Designing a minibinder for a bacterial histone deacetylase-like amidohydrolase

The target, a bacterial histone deacetylase-like amidohydrolase, has this sequence: MSDVGLLIDDRFLEHDTGRGHPERPERLVAIRDALHQAGCTALCRPVEATPIDAHLLTQIHTRDYLERVQHACAAGAPFIDVPDSAICPRSDEIARLAAGGVVNAALQVASGRLRRAFCAVRPPGHHAERESSMGFCLFNNIALAAQALRREFGLSRILILDWDVHHGNGTQHIFEADADVMFVSLHGHPDFLYPGSGYATETGVGAGLGYTLNVPFMPGADDAECLRALRTLVLPAVHRFAPQFVLISAGFDAHGDDPLGNLRLSDHAFDELSRAMIEVADASAGGRLVSVLEGGYDLAALGRCTVGHVKALLTT

The starting binder, 65 residues long, has this sequence: DREERLEQLIAAFRWQFRFQLDRFRRRANPSDRRDFRRHGGRRFRRALYYFRRRFRRLLRRFLRE

Modelled complex:
């Protein structure tokens, strides 16, 4: 048994997005089954999902928004803010468990109880703004983890690297004025893909200028283009930043088989992204790394890519 | 299983198309026409071109199975 944490909880399946919605419970079933079949689950330490501390949640999301989500779920509304953000009566509860579990994983890695962790959660988070839902996301899980690390461990250099094919608009906006959190996003070019933000010219604001790095790719970009950008643009900047902790918004929708993305990454590209971020964490963060599931909608590719990712966490 | 996979592909197509249509409509709206007026229609057509190419590729893969 290694000191790599795995957060996966069957209660996350109970966030019911309705028939036909691509952000479906079967995504986590595919991940759970693939990790089990590969022998990864037996080698990981379980991370417990508990409800997120309400005070921490208000440090990222507005009270008005939190009340709107809670009310909509209690009223049995089918969605919040936009029709794409499907909810059910339990969605608020499940989203708080997912965010709380992610925070638990981050704090256990920061304290040295775990070396690294992967969080297989639903709903995803990186599109959630301070005051609204977007892109299937309710609460910004990765942002809540970063905030917890800053408040509980006094960390002042936290990297969030987002390799989901969709620009992490919520995460960017939450931290764009903040020099303590560097946000890096690799995504499909805004002219061609949801959410339509993340131009290379978006580089932060105020005190945060220079701590946002957006790397958009034209439709059809593959491993060579992605890994070249990783080597020549991303790694020099993140090594200069010298993060004390590495957080990954780990979407797998840049895979060539994914129906919602527009890139052509193979399984290999995700293995290389994983290895590169582990090396960054080893160089300046004492090896501390937590990855959190975002998108990924082709179930077979999702299963294979998360196995590859967790194997990299286990073996390095 | 095969029918469910086709339904998911169609749902993804509808979702991506709706996003592009909404974006085009926002750019045509006077309140949204800051600096995109000259290029909005061209960007929309380019986005649809790449989207249709990807959808055809995924559909062909599905049919070969």
């Amino acid at each position: 048994m290694s000191d790599v944490g795995l957060l996966i909880d069957d209660r996350f399946l109970e966030h019911d997005t309705g028939r036909g919605h691509p952000e479906r419970p079967e995504r986590l079933v595919a991940i759970r089954d693939a990790l089990h079949q590969a022998g990864c689950t037996a080698l990981c330490r379980p991370v417990e999902a508990t409800p997120i501390d309400a005070h921490l949640l208000t440090q990222i999301h507005t009270r008005d928004y939190l009340e709107r989500v809670q009310h909509a779920c209690a009223a049995g509304a089918p969605f919040i803010d936009v029709p794409d953000s499907a909810i059910c009566p339990r969605s608020d509860e499940i989203a708080r468990l997912a965010a709380g579990g992610v925070v638990n994983a981050a704090l256990q890695v920061a304290s040295g109880r775990l070396r690294r962790a992967f969080c297989a959660v639903r709903p995803p988070g990186h599109h959630a703004e301070r005051e609204s839902s977007m892109g299937f996301c309710l609460f910004n899980n990765i942002a809540l983890a970063a905030q917890a690390l800053r408040r509980e461990f006094g960390l002042s250099r936290i990297l969030i690297l987002d390799w989901d094919v969709h620009h992490g608009n919520g995460t960017q906006h939450i931290f764009e004025a903040d020099a303590d959190v560097m946000f890096v996003s690799l995504h499909g070019h805004p002219d061609f893909l949801y959410p339509g933000s993340g131009y290379a010219t978006e580089t932060g604001v105020g005190a945060g200028l220079g701590y946002t790095l957006n790397v958009p790719f034209m439709p059809g970009a593959d491993d060579a283009e992605c890994l070249r950008a990783l080597r020549t643009l991303v790694l020099p900047a993140v090594h200069r930043f010298a993060p004390q902790f590495v957080l990954i918004s780990a979407g797998f929708d840049a895979h060539g088989d994914d129906p919602l993305g527009n890139l052509r990454l193979s399984d290999h590209a995700f293995d290389e992204l994983s290895r590169a971020m582990i090396e960054v964490a080893d160089a300046s963060a004492g090896g501390r790394l937590v990855s959190v599931l975002e998108g990924g909608y082709d179930l077979a590719a999702l299963g294979r890519c998360t196995v590859g990712h967790v194997k990299a966490l286990l073996t390095t | 299983d095969r029918e469910e996979r086709l339904e998911q592909l169609i749902a993804a197509f509808r979702w991506q198309f709706r996003f592009q249509l909404d974006r085009f409509r926002r750019r045509a709206n006077p309140s949204d026409r800051r600096d995109f007026r000259r290029h909005g229609g061209r960007r929309f057509r380019r986005a649809l071109y790449y989207f249709r190419r990807r959808f055809r590729r995924l559909l062909r893969r599905f049919l070969r199975e």

The site is made almost entirely of target loops. The binder's first helix runs from the target's Arg19 to Arg24 loop, past Asp84, Phe136 and Leu260, to the loop spanning Pro190 to Tyr199. Its second helix reaches from there to the target's Gly256 to Arg264 loop. All structures and outcomes described here are computed predictions, not measurements.

What happens if binder Glu7, which forms a salt bridge with target Arg19, becomes Tyr? Predicted binding is essentially unchanged, so the starting design remains the running best. The tyrosine rests against the target's Arg19 and Gly20, and this packing may roughly repay the lost charge pair.

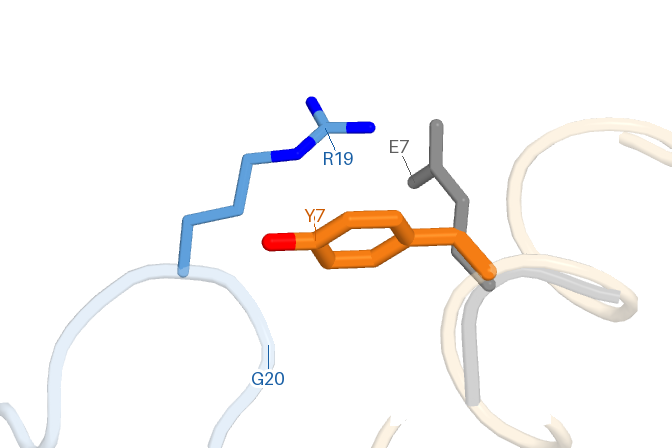
Glu7 to Tyr is shown by target Arg19 and Gly20, with the old side chain gray, the new one orange and target residues blue. Dashes in these pictures mark polar contacts in a single prediction; some don't hold up in repeat predictions, and the text doesn't count them.

Binder Gln8 lies against target Arg24, so how does Gln8 to Arg fare? The edit is predicted to be harmless, but it brings no gain and is not kept. The arginine touches target Gly20 as well as Arg24, though placing two positive charges together may cancel that benefit.

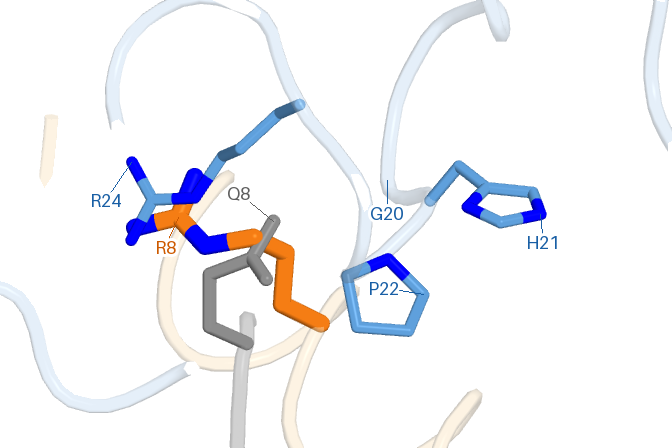
Gln8 to Arg is shown by target Gly20, His21, Pro22 and Arg24.

What about Arg23 to Trp together with Arg54 to Ile? Binder Arg23 hydrogen bonds to target Tyr199 and the backbone of Pro190 and Asp191, while binder Arg54 bonds to the target backbone at Gly256, Asp258, Gly261 and Leu263. This candidate is a poorer predicted binder and is dropped. It cannot be placed reliably on the target, so its new contacts are unknown. Bulky hydrophobic side chains may suit these polar loop edges badly, but neither edit can be blamed alone.

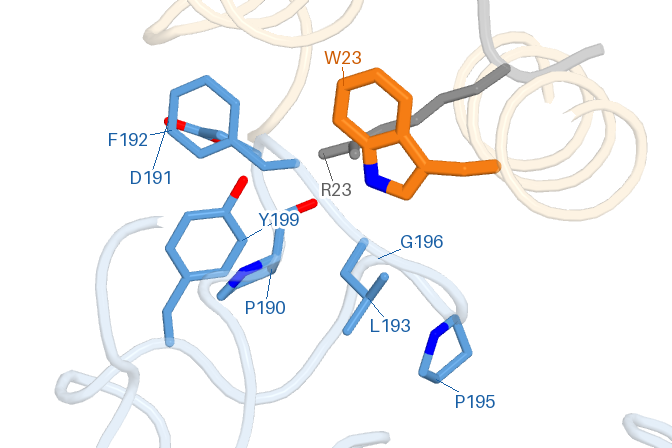
Arg23 to Trp is shown by the target loop that includes Pro190, Asp191 and Tyr199.

How does the binder respond to Trp15 to Phe with Gln20 to Leu? Its Trp15 hydrogen bonds to target Asp84 and sits among Phe136, Tyr194 and Leu260, and its Gln20 bonds to the backbone of target Phe192. Predicted binding is improved, and both edits enter the running best. Phe15 still meets the target's Asp84, Phe136 and Leu260, while Leu20 makes no lasting contact. The smaller ring may let the helix settle more comfortably, although either edit could be responsible.

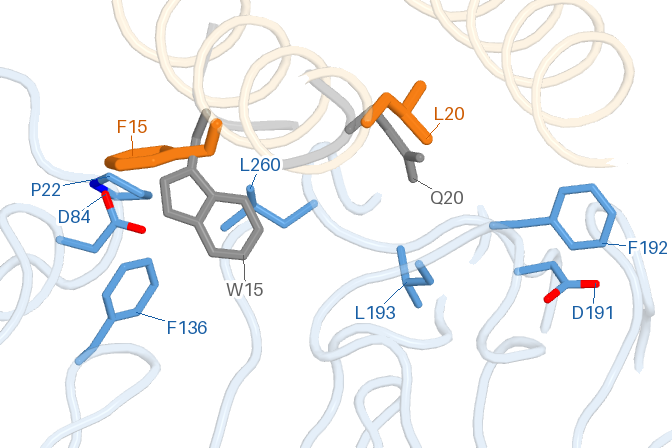
Trp15 to Phe and Gln20 to Leu are shown with target Asp84, Phe136, Phe192 and Leu260.

Does it matter if binder Asp22, which has no regular target partner, becomes Arg while binder Arg43, paired with target Asp191, becomes Ile? Predicted binding is about unchanged, and neither edit is kept. Arg22 only grazes target Asp84, and Ile43 leans on target Asp191. The salt bridge seems replaceable, at least in this combination.

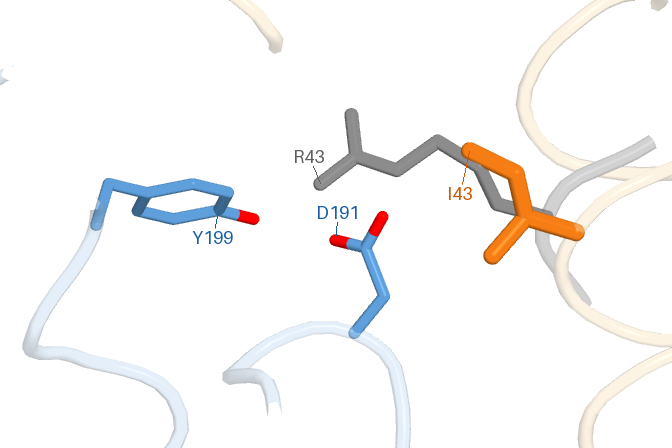
Arg43 to Ile is shown by target Asp191 and Tyr199.

What follows from Glu4 to Phe and Arg46 to Ala? Binder Glu4 forms a salt bridge with target Arg24, close to the like charge of Glu26, and binder Arg46 lies on target Phe192. The pair is predicted to be harmful and is discarded. Phe4 lies against target Arg19 instead, and Ala46 scarcely reaches target Phe192. The cost could come from the lost charge pair, the uncovered aromatic ring, or both.

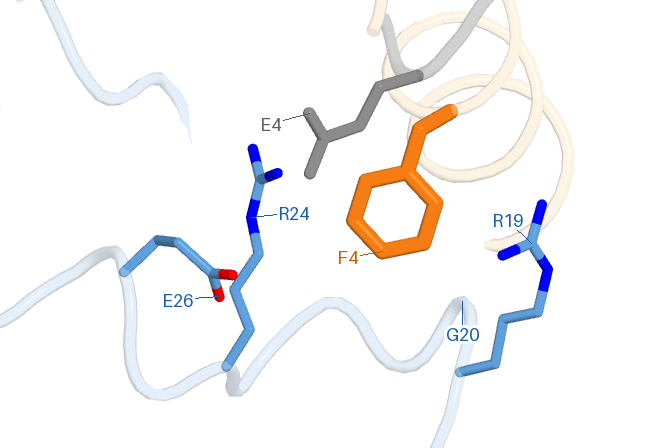
Glu4 to Phe is shown by target Arg19, Gly20, Arg24 and Glu26.

In the running best, binder Gln8 touches target Arg24 and hydrogen bonds to the backbone of Gly20, so what does Gln8 to Val do? This candidate is a better predicted binder and becomes the running best. Valine nestles against the target's Gly20, Pro22 and Arg24. Its compact, branched side chain probably fits the proline ring and the nonpolar stem of the arginine well enough to outweigh the missing hydrogen bond.

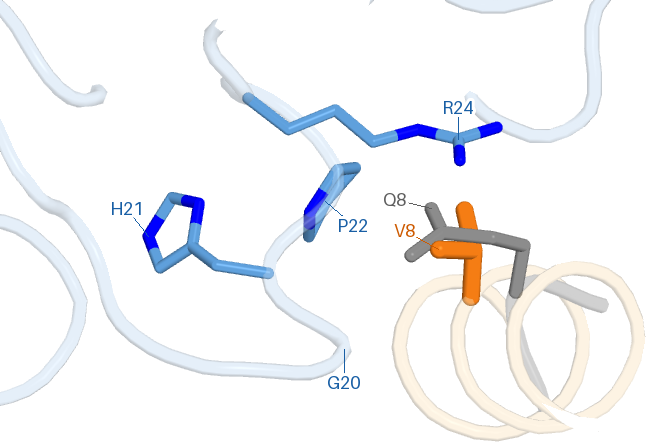
Gln8 to Val is shown by target Gly20, His21, Pro22 and Arg24.

What if binder Val8, now touching those target residues, is shortened to Ala? Predicted binding is reduced, so valine stays. Alanine only brushes the target's Gly20 and Arg24 and no longer reaches Pro22, which suggests that a lone methyl group is too small to fill the space.

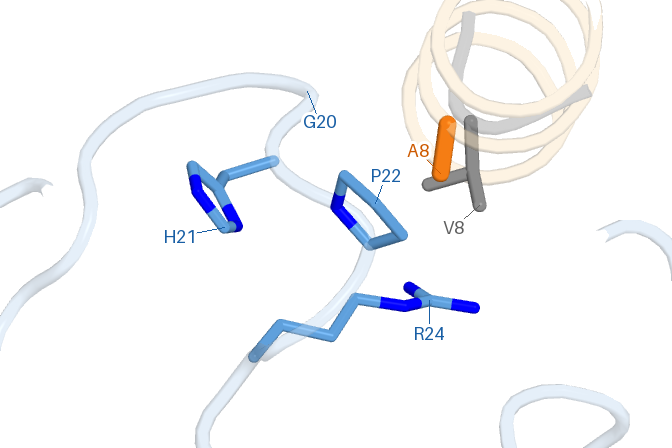
Val8 to Ala is shown by target Gly20, His21, Pro22 and Arg24.

How do Tyr50 to Ala and Arg54 to Asn fare together? Binder Tyr50 rests on target Pro219, and binder Arg54 makes a web of backbone hydrogen bonds between target His255 and Leu263. The pair is predicted to be helpful, and both edits are carried forward. Ala50 contacts the target's Phe192 and Pro219, while Asn54 keeps the bond to target Gly261 and the contact with Asn262. Shorter side chains may let the second helix sit more snugly, though their separate contributions are unknown.

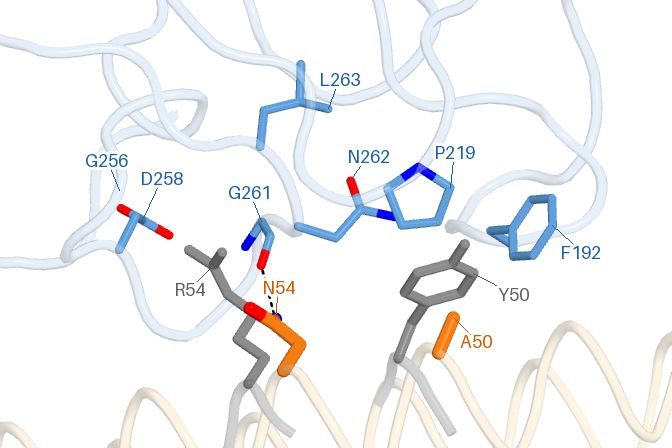
Arg54 to Asn and Tyr50 to Ala are shown with target Phe192, Pro219, Gly261 and Asn262.

What is the effect of Asp1 to Tyr with Arg57 to Glu? Binder Asp1 hardly meets target Arg19, while binder Arg57 bonds to the backbone of target Gly256 and lies against the similarly charged Arg264. Predicted binding is greatly reduced, and the running best stands. Tyr1 just skims target Leu299, and Glu57 gains a salt bridge with target Arg264 but loses the backbone bond. That loss may matter, yet the contacts do not readily explain so large a drop or show which edit causes it.

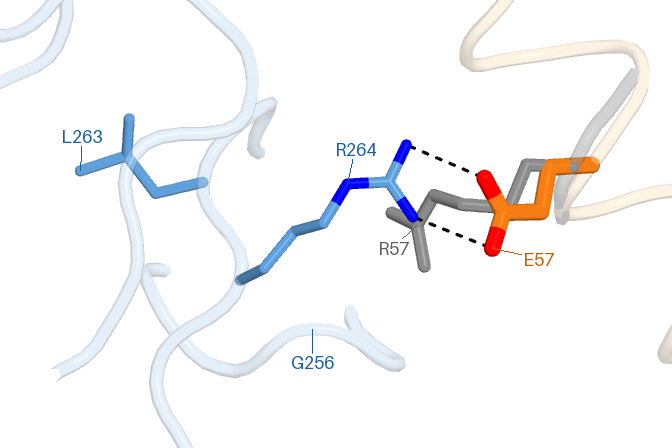
Arg57 to Glu is shown by target Gly256, Leu263 and Arg264.

What happens when Arg23 to Gln accompanies Arg43 to Ile? Both binder arginines pair with target Asp191 and hydrogen bond to Tyr199, and Arg23 also bonds to the target backbone at Pro190 and Gly196. The edits are predicted to be roughly harmless and are not adopted. Gln23 retains the bond to target Pro190, and Ile43 touches target Asp191. Binder Arg27 takes up a salt bridge with that aspartate, which may cushion the change.

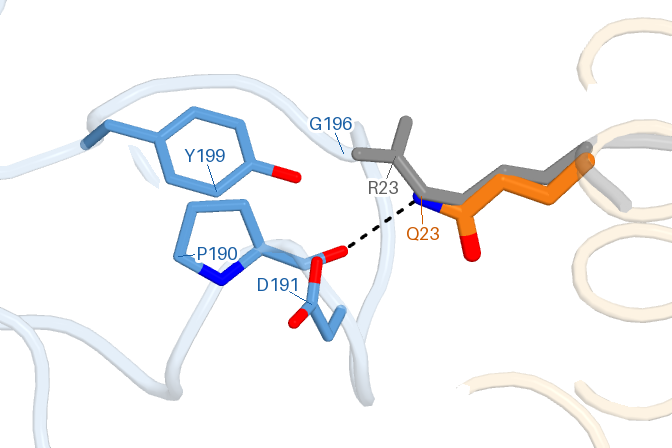
Arg23 to Gln is shown by target Pro190, Asp191, Gly196 and Tyr199.

Binder Phe19 lies across the target's Leu193, Tyr194, Pro195 and Gly196, so what comes of Phe19 to Ile? The candidate is a far poorer predicted binder, and phenylalanine stays. Isoleucine reaches only target Tyr194, and other contacts slip too, including the hydrogen bond from binder Gln16 to target Phe192. The broad, flat ring probably seats the helix on this loop in a way that a shorter, branched side chain cannot.

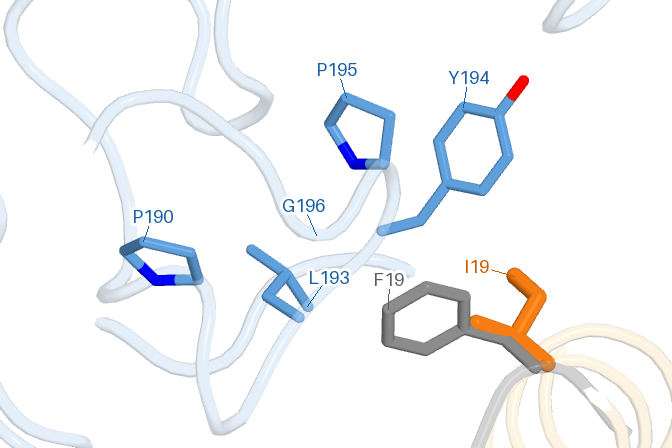
Phe19 to Ile is shown by target Leu193, Tyr194, Pro195 and Gly196.

What does binder Arg43 to Ile do alone, given the arginine's links to target Asp191 and Tyr199? Predicted binding is practically unchanged, and the edit is left out. Isoleucine rests on target Asp191 while binder Arg27 again supplies a salt bridge, so this aspartate appears to have alternative partners.

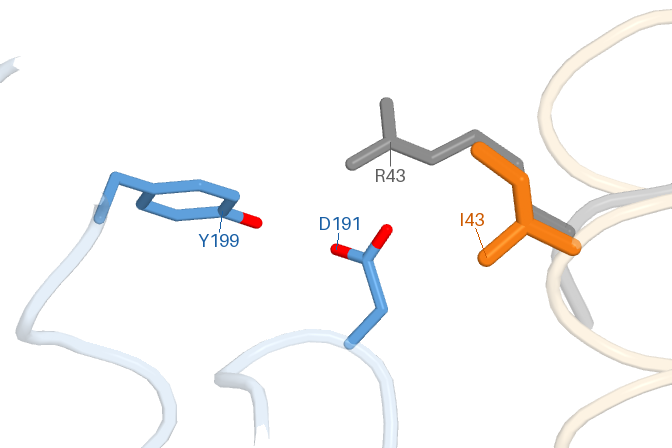
Arg43 to Ile is shown by target Asp191 and Tyr199.

How does Glu4 to Asp combine with Arg23 to Gln? Binder Glu4 pairs with target Arg24, and binder Arg23 engages the target's Pro190, Asp191, Gly196 and Tyr199. This is about an equally good predicted binder, so the running best holds. Binder Asp4 and Glu3 now pair with target Arg19, Gln23 bonds to target Pro190, and binder Arg27 pairs with target Asp191. Rearranged salt bridges plausibly make up for those lost.

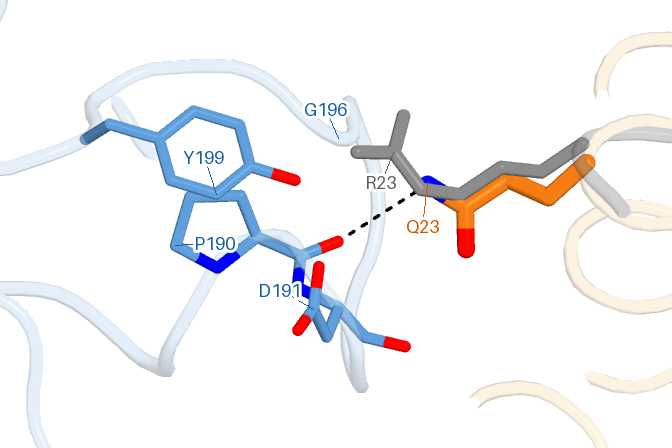
Arg23 to Gln is shown by target Pro190, Asp191, Gly196 and Tyr199.

Do Arg45 to Val and Arg53 to Glu make a difference, when neither binder arginine consistently meets the target? They are predicted to be harmless, without a clear gain, and are not kept. The new side chains also find no steady partner, which likely explains the small effect.

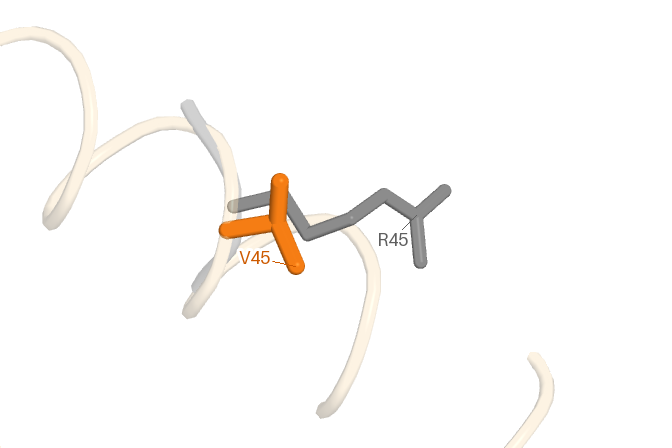
Arg45 to Val is shown, with no target residue near enough to draw.

The best design overall carries Gln8 to Val, Trp15 to Phe, Gln20 to Leu, Tyr50 to Ala and Arg54 to Asn. It is a far better predicted binder than the start, and its interface is modelled with confidence.

Its sequence is: DREERLEVLIAAFRFQFRFLLDRFRRRANPSDRRDFRRHGGRRFRRALYAFRRNFRRLLRRFLRE

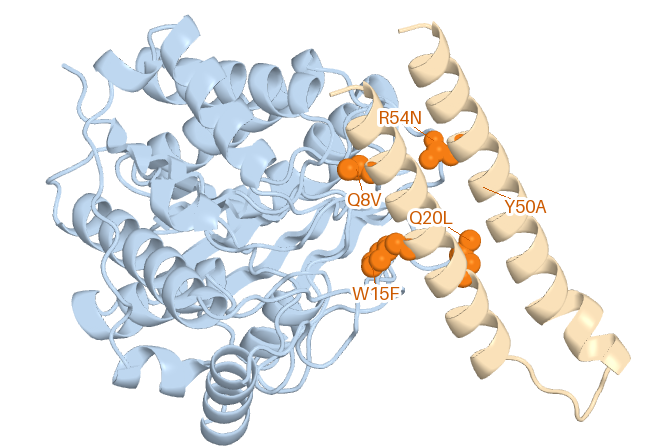
The final complex is shown with the target pale blue, the binder pale orange and side chains that differ from the start as orange spheres.

The predictions favor a first helix with a closely fitted nonpolar face. The clearest preferences, each tested by single edits, are phenylalanine over isoleucine at binder position 19, against target Leu193 to Gly196, and valine at position 8, against target Gly20, Pro22 and Arg24. Between them, binder Phe15 meets target Phe136 and Leu260, though its predicted benefit is seen only together with Leu20. On the second helix, the predictions favor the pairing of a small Ala50 by target Phe192 and Pro219 with a short, polar Asn54 at the backbone of target Gly261.

Polar contacts surround this core, including binder Gln16 with the backbone of target Phe192, Arg18 with target Asp84, and Arg61 with target Asp257, none of them tested directly. The charge pairs around target Arg19 and Asp191 look adaptable, since the binder tolerates Tyr7, Gln23 and Ile43.

The predictions argue against removing the ring at binder position 19 or shrinking position 8 to alanine. They also disfavor the binder combinations Trp23 with Ile54, Phe4 with Ala46, and especially Tyr1 with Glu57, despite its new salt bridge. On this target, a side chain's fit appears to be a better guide to predicted binding than the number of polar bonds it makes.